Engineer: How does a small helical binder cover a greasy patch of leucines and alanines bordered by arginines? Our target is a DUF1990 domain-containing protein from the Terrabacteria group, possibly just one domain of it.

Target sequence: MLIDAFMPRYDFREVHSVVIRSAAASVFKAIRSVTPAEMPLVGTLYALRALPNRLLGRGPGIRPEVQRSLLDQALQGGFVLLAETPQQEIVVGTVGAFWSLRGGPSVTLASAEEFITFARPGYAKAAMNFSMEPLDGDIRLRTETRVLATDPVSRRRFARYWMVIHAGSALIRRMWLRAIKQRAEMG

Starting 64-residue minibinder: SEEERERQLAIIEGILGEVYESNLEEIEAFRKKGIISDEEAEKAKEELLRLFRRALRLVKEIFQ

A model of the two together, with the target as the first chain:
């Protein structure tokens, strides 16, 4: 997998998969085009979040961007494209102090090489892929997220952060895969 | 693993339950302060329950 070239060692890892009854080309297109509006549960969670504001006569809070693809939003929001093999794998990466409420010092990556060589203490590097495997006429779509802290203190901070958010991360990944599956199987 | 999936599902269901209870308390507080009427509070509680039940059903399906 391409992700091994960018993060062969990691402190944390999360893997999810789904079987999609569609051609590899349709699955790959769906990865690139699926939107937040297509994720299950998003509308219901938004309605729950907005209910108190509606009772007070306020507008809804922050509305998620629902017309731009999830992948495009990630690439515009601090992820860099690391590698892509059409109909096989796409890998993106980012760097941050994810445990920090204030976000910490901003890090902007201009290239995959900057991701590979990034070693400044106080951060974690995250790489995420989508990879596809043929399965008896179907496609197994797999997503893997790997995280490597740049120093021991950051590793402990990420570990505590991870304990708080890992169930929510699993929910988001499963919703993403289901949205890709549904779009790919419609096309 | 199946055990990991069940733990994650239980955590998410617990969070949804806390969100439900918090919103229910907020609706009642608005009613007591006179910000909304008794009828508005009743309708809001009914909508809240429907949204909560839908969220639980969807989460269970997502974790299948």
């Amino acid at each position: 997998m391409l992700i091994d070239a960018f993060m062969p060692r990691y402190d944390f890892r999360e893997v999810h998969s789904v079987v999609i009854r569609s051609a590899a080309a349709s699955v790959f297109k769906a990865i690139r085009s699926v939107t937040p509006a297509e994720m299950p549960l998003v509308g219901t969670l938004y309605a729950l979040r907005a209910l108190p504001n509606r009772l007070l006569g306020r507008g809804p809070g922050i509305r998620p961007e629902v017309q731009r693809s999830l992948l495009d939003q990630a690439l515009q929001g601090g992820f860099v494209l690391l590698a892509e093999t059409p109909q096989q794998e796409i890998v993106v990466g980012t760097v941050g102090a994810f445990w920090s409420l204030r976000g910490g010092p901003s890090v902007t990556l201009a290239s995959a090489e900057e991701f590979i060589t990034f070693a400044r203490p106080g951060y974690a590097k995250a790489a995420m892929n989508f990879s596809m495997e043929p399965l008896d006429g179907d496609i197994r779509l797999r997503t893997e997220t790997r995280v490597l802290a740049t120093d021991p203190v950051s590793r402990r901070r990420f570990a505590r952060y991870w304990m708080v958010i890992h169930a929510g991360s699993a929910l988001i990944r499963r919703m993403w895969l289901r949205a890709i599956k549904q779009r790919a199987e419609m096309g | 693993s199946e055990e990991e999936r069940e733990r994650q599902l239980a955590i998410i269901e617990g969070i949804l339950g806390e969100v439900y209870e918090s919103n229910l308390e907020e609706i009642e507080a608005f009613r007591k302060k006179g910000i909304i009427s008794d009828e508005e509070a009743e309708k809001a509680k009914e909508e809240l329950l429907r949204l909560f039940r839908r969220a639980l059903r969807l989460v269970k399906e997502i974790f299948q």

Analyst: It must accommodate both nonpolar surface and charge. All structures and effects here come from computational prediction, not measurement. We compare each design with the template, the best one so far.

Engineer: Binder A44 rests on target L55, and binder I62 on target P40, L41, L171, R174 and M175. Do A44I and I62Y leave predicted binding intact?

Analyst: No, they impair it severely, and no reliable pose emerges. Both add bulk, so crowding is plausible, but neither can be singled out.

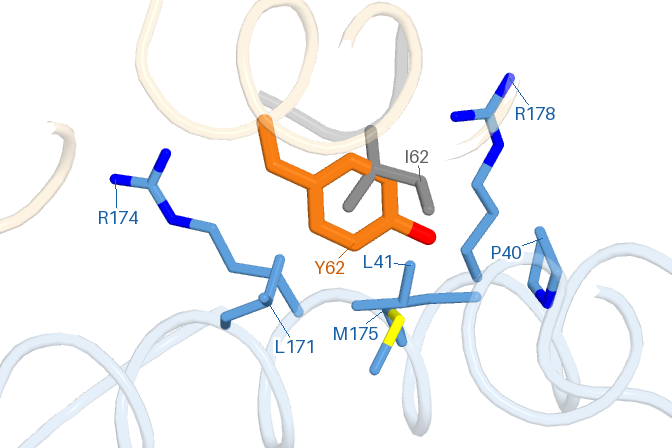
Binder I62Y near target P40, L41, L171, R174 and M175, with the old side chain gray, the new one orange and target residues blue. Here and below, any dashes link polar atoms that lie close in one sampled model; the text follows the consensus of the predictions, so the two can differ.

Engineer: Binder F30 lies against target P52, L55 and L56. Is binding predicted to be better with F30Y?

Analyst: No, about the same, so the template stays. Tyrosine keeps those contacts, suggesting the shared ring does the work.

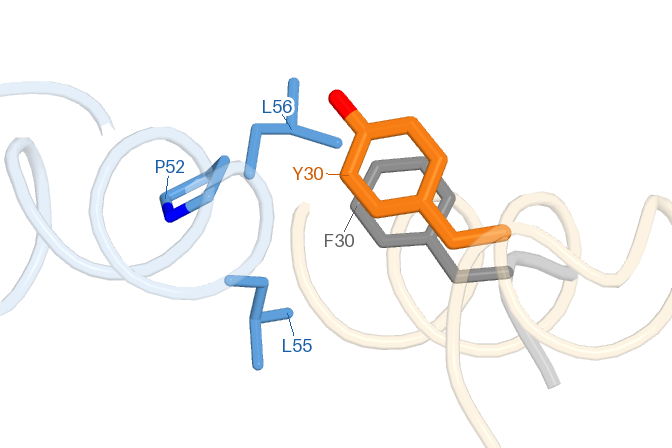
Binder F30Y beside target P52, L55 and L56.

Engineer: Binder I12 touches target A167 and L171, and loop residue I35 touches target L56. Should I prioritize I12V with I35L?

Analyst: Yes, predicted binding rises, and this becomes the template. Both keep their partners, while binder L51 gains target T44. Subtly different shapes may seat the helices better, though the credit belongs to the pair.

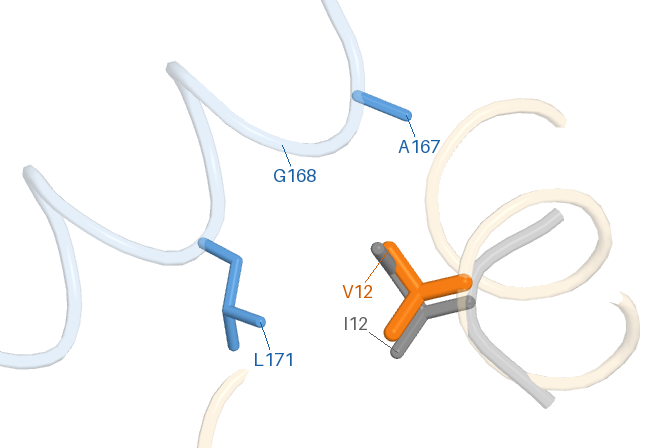
Binder I12V near target A167 and L171.

Engineer: Binder A55 only grazes target L41 and T44. Does A55I leave modelled binding intact?

Analyst: No, it falls sharply, with no dependable pose. There is probably too little room for a branched side chain.

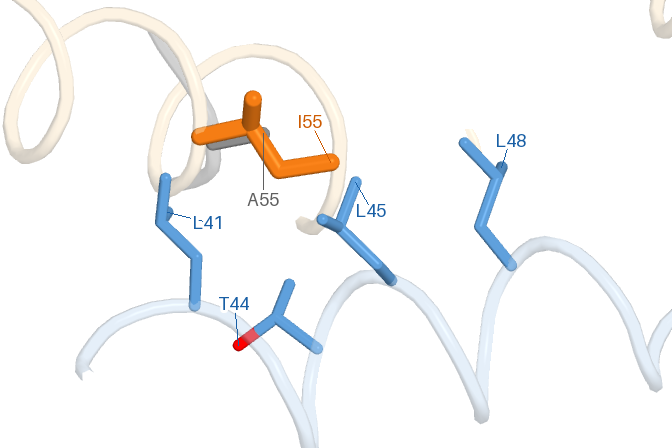
Binder A55I facing target L41, T44, L45 and L48.

Engineer: Binder L35 meets target L56, while binder I62 sits among target P40, L41, L171, R174, M175 and R178. Do L35Y and I62D predict better binding?

Analyst: No, far worse, and the placement is uncertain. Burying aspartate among nonpolar groups could be costly despite the nearby arginines, but the tyrosine may contribute too.

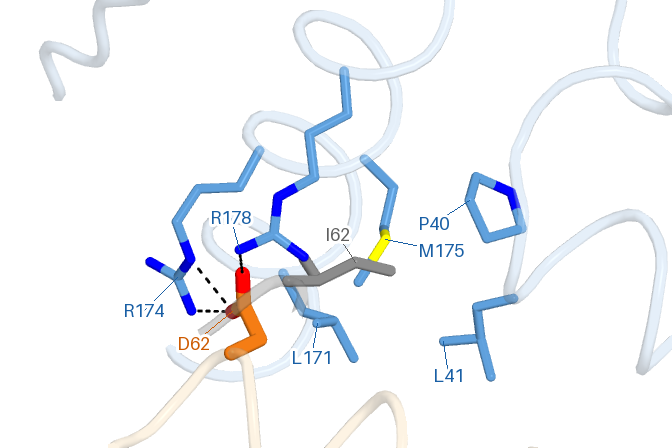
Binder I62D among target P40, L41, L171, R174, M175 and R178.

Engineer: Binder L48 packs against target L51. Should I prioritize L48N?

Analyst: Yes, predicted binding rises, making this the template. The asparagine only brushes target L48 and L51. However, binder N23 now hydrogen-bonds to the backbone of target L48 and touches target P52, and binder I27 reaches target L51. The first helix may settle closer, outweighing a lost salt bridge between binder E47 and target R54.

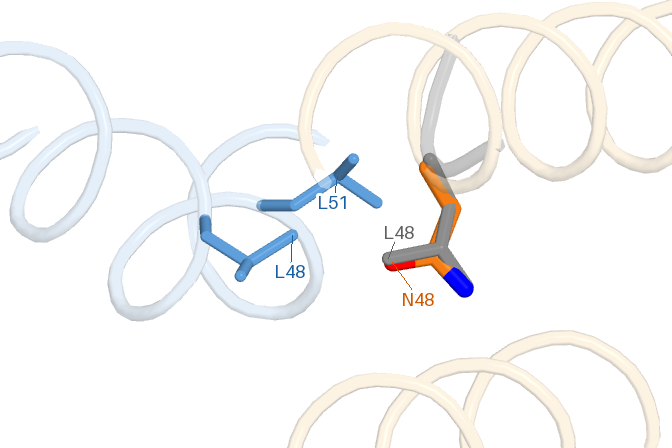
Binder L48N near target L48 and L51.

Engineer: Binder F30 covers target P52, L55 and L56, and binder N48 skims target L48 and L51. Do F30W and N48L leave predicted binding intact?

Analyst: No, they impair it greatly. Tryptophan retains only target L56. Leucine meets target L51 and the salt bridge returns, but binder N23 loses its hydrogen bond and I27 its contact. Undoing the previous gain probably explains part, and the larger ring may also fit poorly.

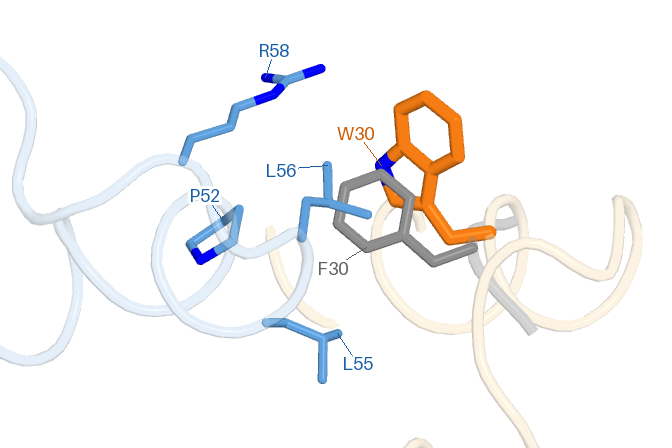
Binder F30W near target P52, L55 and L56.

Engineer: In the binder's loop, L35 touches target L56 and I36 touches target L55. Is modelled binding better with L35V and I36D?

Analyst: No, worse. Valine has no stable contact, aspartate just grazes target R54, and binder I27 and A44 lose their partners. The loop seems to need nonpolar reach.

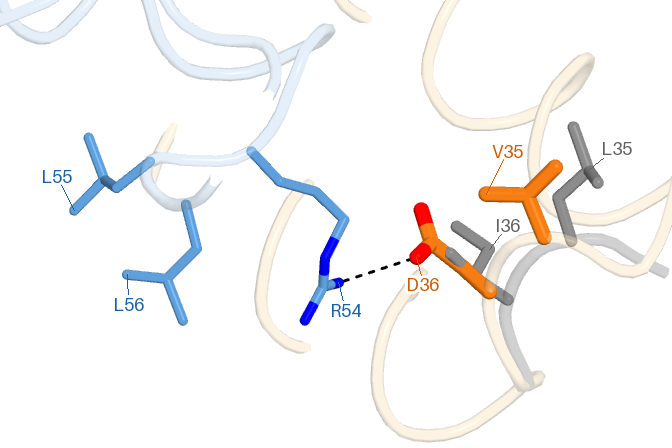
Binder L35V and I36D near target R54, L55 and L56.

Engineer: Binder V59 rests on target L41. Should I prioritize V59Y?

Analyst: No, predicted binding drops steeply. Tyrosine additionally reaches target L171, but binder Q8, I11 and V12 all leave target A167. The ring may wedge the first helix away.

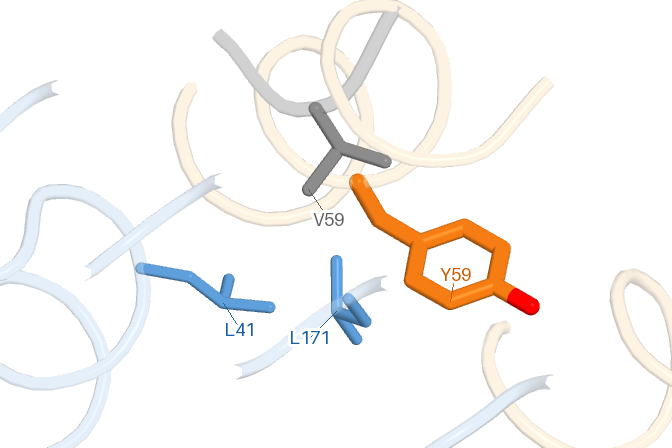
Binder V59Y beside target L41 and L171.

Engineer: Does L35Y alone, replacing the binder leucine against target L56, leave predicted binding intact?

Analyst: No, it impairs it. Tyrosine still touches target L56, so the contacts don't explain the loss. It is milder than when paired with I62D, which casts suspicion on that aspartate, although the templates differ.

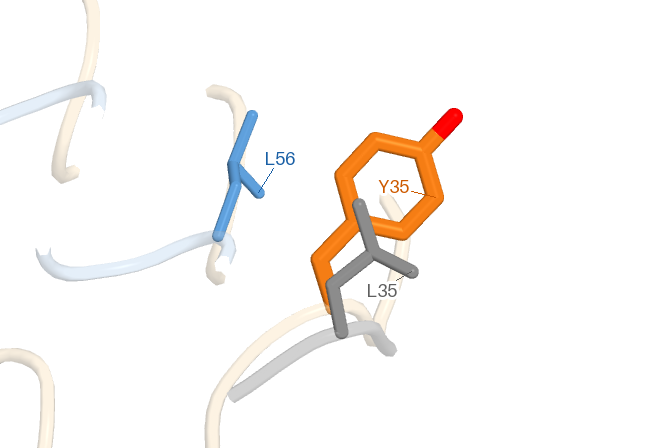
Binder L35Y beside target L56.

Engineer: Binder N23 bonds to the backbone of target L48 and touches target P52. Is binding predicted to be better with N23R?

Analyst: No, about the same, and we keep the template. The pose changes, though: arginine hydrogen-bonds to the backbone of target M163 and packs against that residue and target A167. This says little about arginine in the original pose.

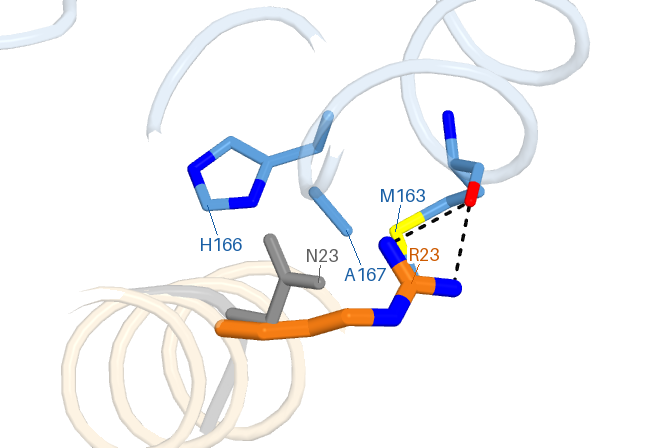
Binder N23R near target M163, H166 and A167, with the old binder overlaid on the new pose.

Engineer: Binder A44 contacts target L55, and binder N48 lightly touches target L48 and L51. Should I prioritize A44R with N48L?

Analyst: No, predicted binding falls a long way. Arginine keeps target L55 but approaches the like charge of target R54. With leucine back on target L51, the binder's E47 salt bridge again returns while its N23 and I27 contacts vanish. Repulsion and poorer seating could both contribute.

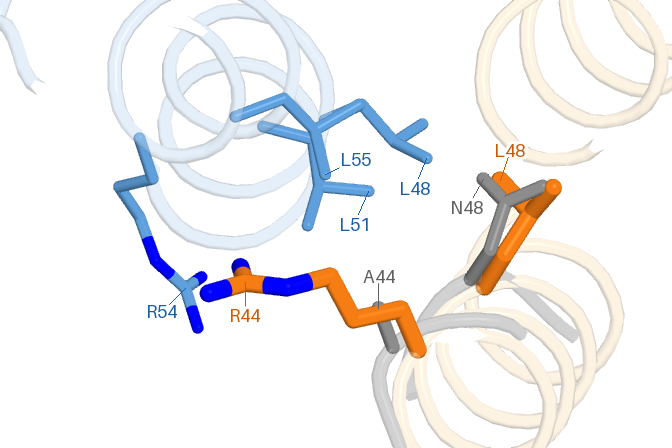
Binder A44R and N48L near target L48, L51, R54 and L55.

Engineer: On this template, binder F30 still covers target P52, L55 and L56. Does F30Y leave modelled binding intact?

Analyst: Yes, essentially untouched, so the template stands. The contacts persist, and the hydroxyl apparently adds little.

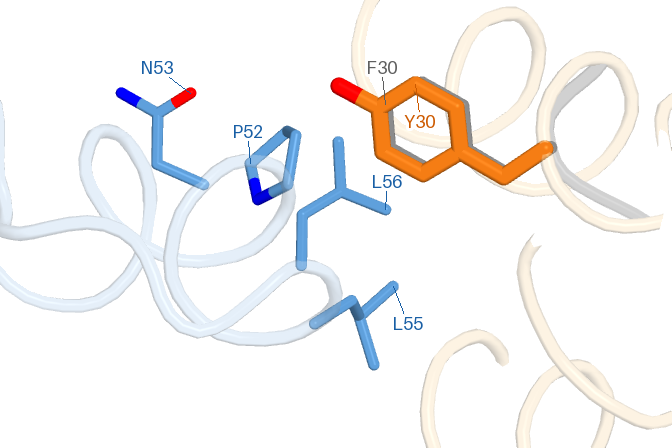
Binder F30Y near target P52, N53, L55 and L56.

Engineer: Now combine F30Y, on that same patch, with I62K. Binder I62 touches target L41, L171, R174, M175 and R178, with a backbone hydrogen bond to R174. Is predicted binding better?

Analyst: No, far worse, without a trustworthy pose. Since F30Y alone is neutral, lysine is the likely cause, bringing positive charge into a greasy pocket flanked by arginines.

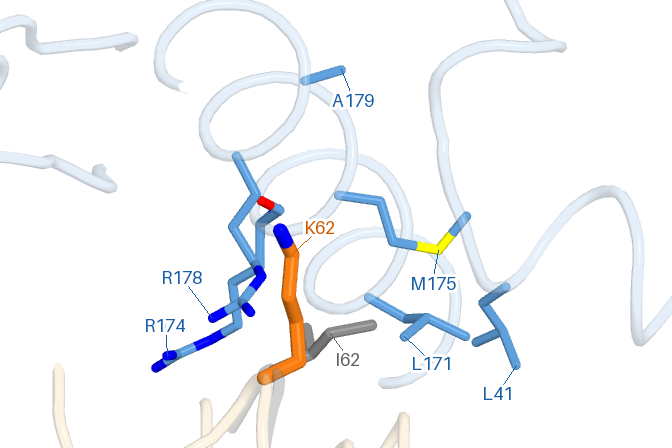
Binder I62K near target L41, L171, R174, M175 and R178, with the variant overlaid on the earlier pose.

Engineer: Binder Q8 hydrogen-bonds to target H166 and touches target A167, while binder R50 has no consistent partner. Should I prioritize Q8D with R50A?

Analyst: Yes, predicted binding rises, and both enter the template. Aspartate keeps those contacts and adds target A170, while alanine stays unengaged. Binder E47 and E61 form salt bridges with target R54 and R178 respectively, and binder L58 reaches target P40. A more negative binder may suit these arginines, but the substitutions' shares are unknown.

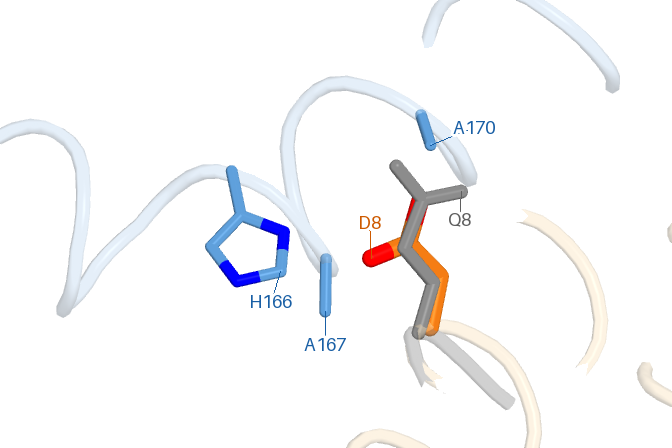
Binder Q8D beside target H166, A167 and A170.

Engineer: Binder L35 touches target L56, and binder L51 lies on target A47 and L48. Do L35A and L51R leave predicted binding intact?

Analyst: No, they damage it badly. Alanine loses its hold. Arginine keeps leucine's partners, adds target L51 and bonds to the backbone of target A47, but the binder's I36 and L58 contacts with target L55 and P40 go, as does its E47 salt bridge. One hydrogen bond probably cannot repay a loosened loop and charge against a nonpolar surface.

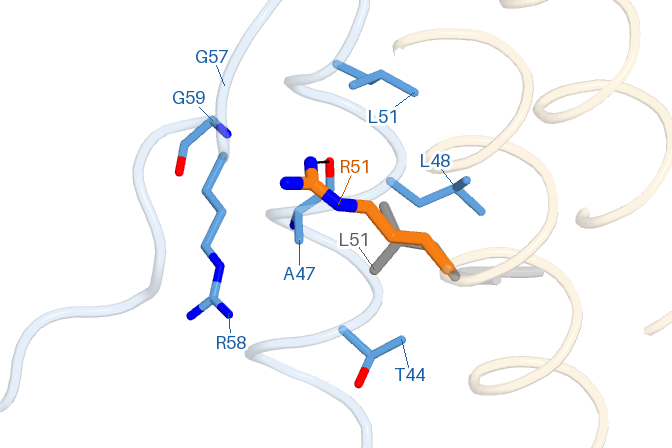
Binder L51R near target T44, A47, L48 and L51.

Engineer: Binder V59 still sits on target L41. Is modelled binding better with V59Y on the current template?

Analyst: No, much worse. Tyrosine again adds target L171, while binder D8 loses target H166 and A167, and binder R5 loses target R174. That again suggests a displaced first helix.

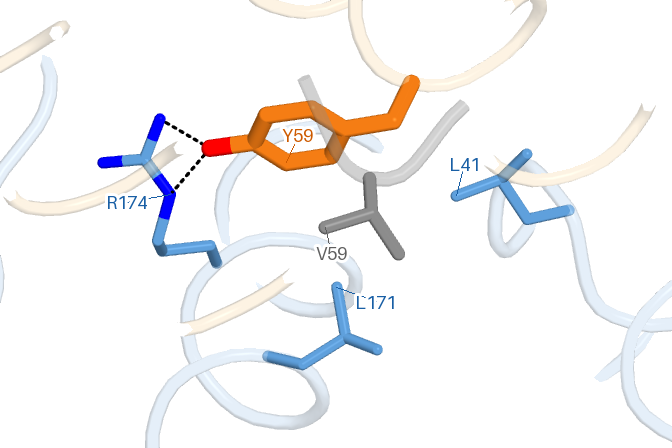
Binder V59Y near target L41, L171 and R174.

Engineer: Binder R7 touches target H166, and binder D8 bonds to that histidine and contacts target A167 and A170. Should I prioritize R7Y with D8Y?

Analyst: No, predicted binding falls. Binder Y7 finds no lasting partner, although Y8 keeps the hydrogen bond and packing. Binder R5 loses target R174, and binder L58 loses target P40. Two bulky rings may shift the fit.

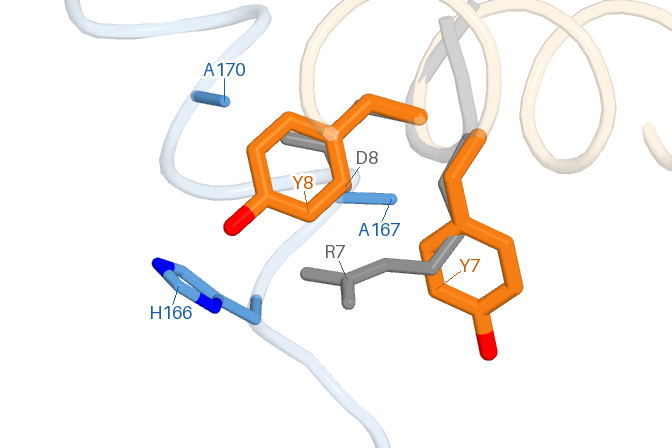
Binder R7Y and D8Y near target H166, A167 and A170.

Engineer: Which design comes out best overall?

Analyst: The one carrying Q8D, I12V, I35L, L48N and R50A. Its predicted binding is far better than the start's, with a confidently modelled interface.

Final sequence: SEEERERDLAIVEGILGEVYESNLEEIEAFRKKGLISDEEAEKAKEENLALFRRALRLVKEIFQ

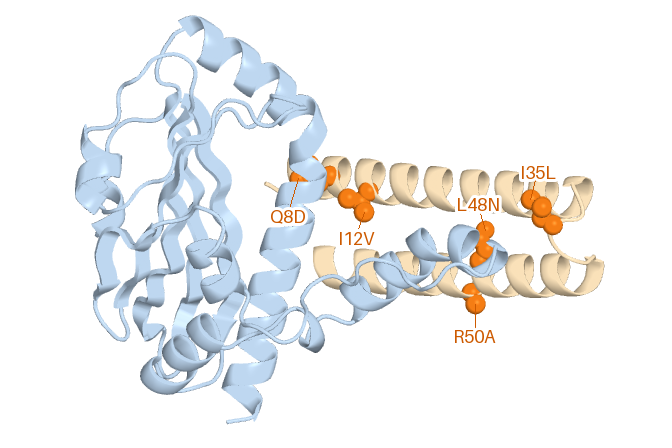
The final complex, with the target pale blue, the binder pale orange and side chains that differ from the start as orange spheres.

Engineer: What does this target want from a binder?

Analyst: The predictions favor closely fitted nonpolar side chains. Binder I62 and F63 cover the region around target L171 and R174, binder L58 and V59 cover target L41, and binder I11 and V12 meet target A167. Binder L51 lies on target A47 and L48. The patch at target P52, L55 and L56 takes phenylalanine or tyrosine at binder position 30, supported by the binder's L35, I36 and small A44.

Polar groups are favored around that core: binder D8 at target H166, binder E47 and E61 at target R54 and R178, and asparagine at binder position 48, which appears to let binder N23 reach the target backbone. The predictions disfavor extra bulk at binder positions 55 and 59, tyrosine at 35 and charge at 62. From paired substitutions alone, they also caution against shortening the loop's side chains or placing arginine at binder positions 44 and 51.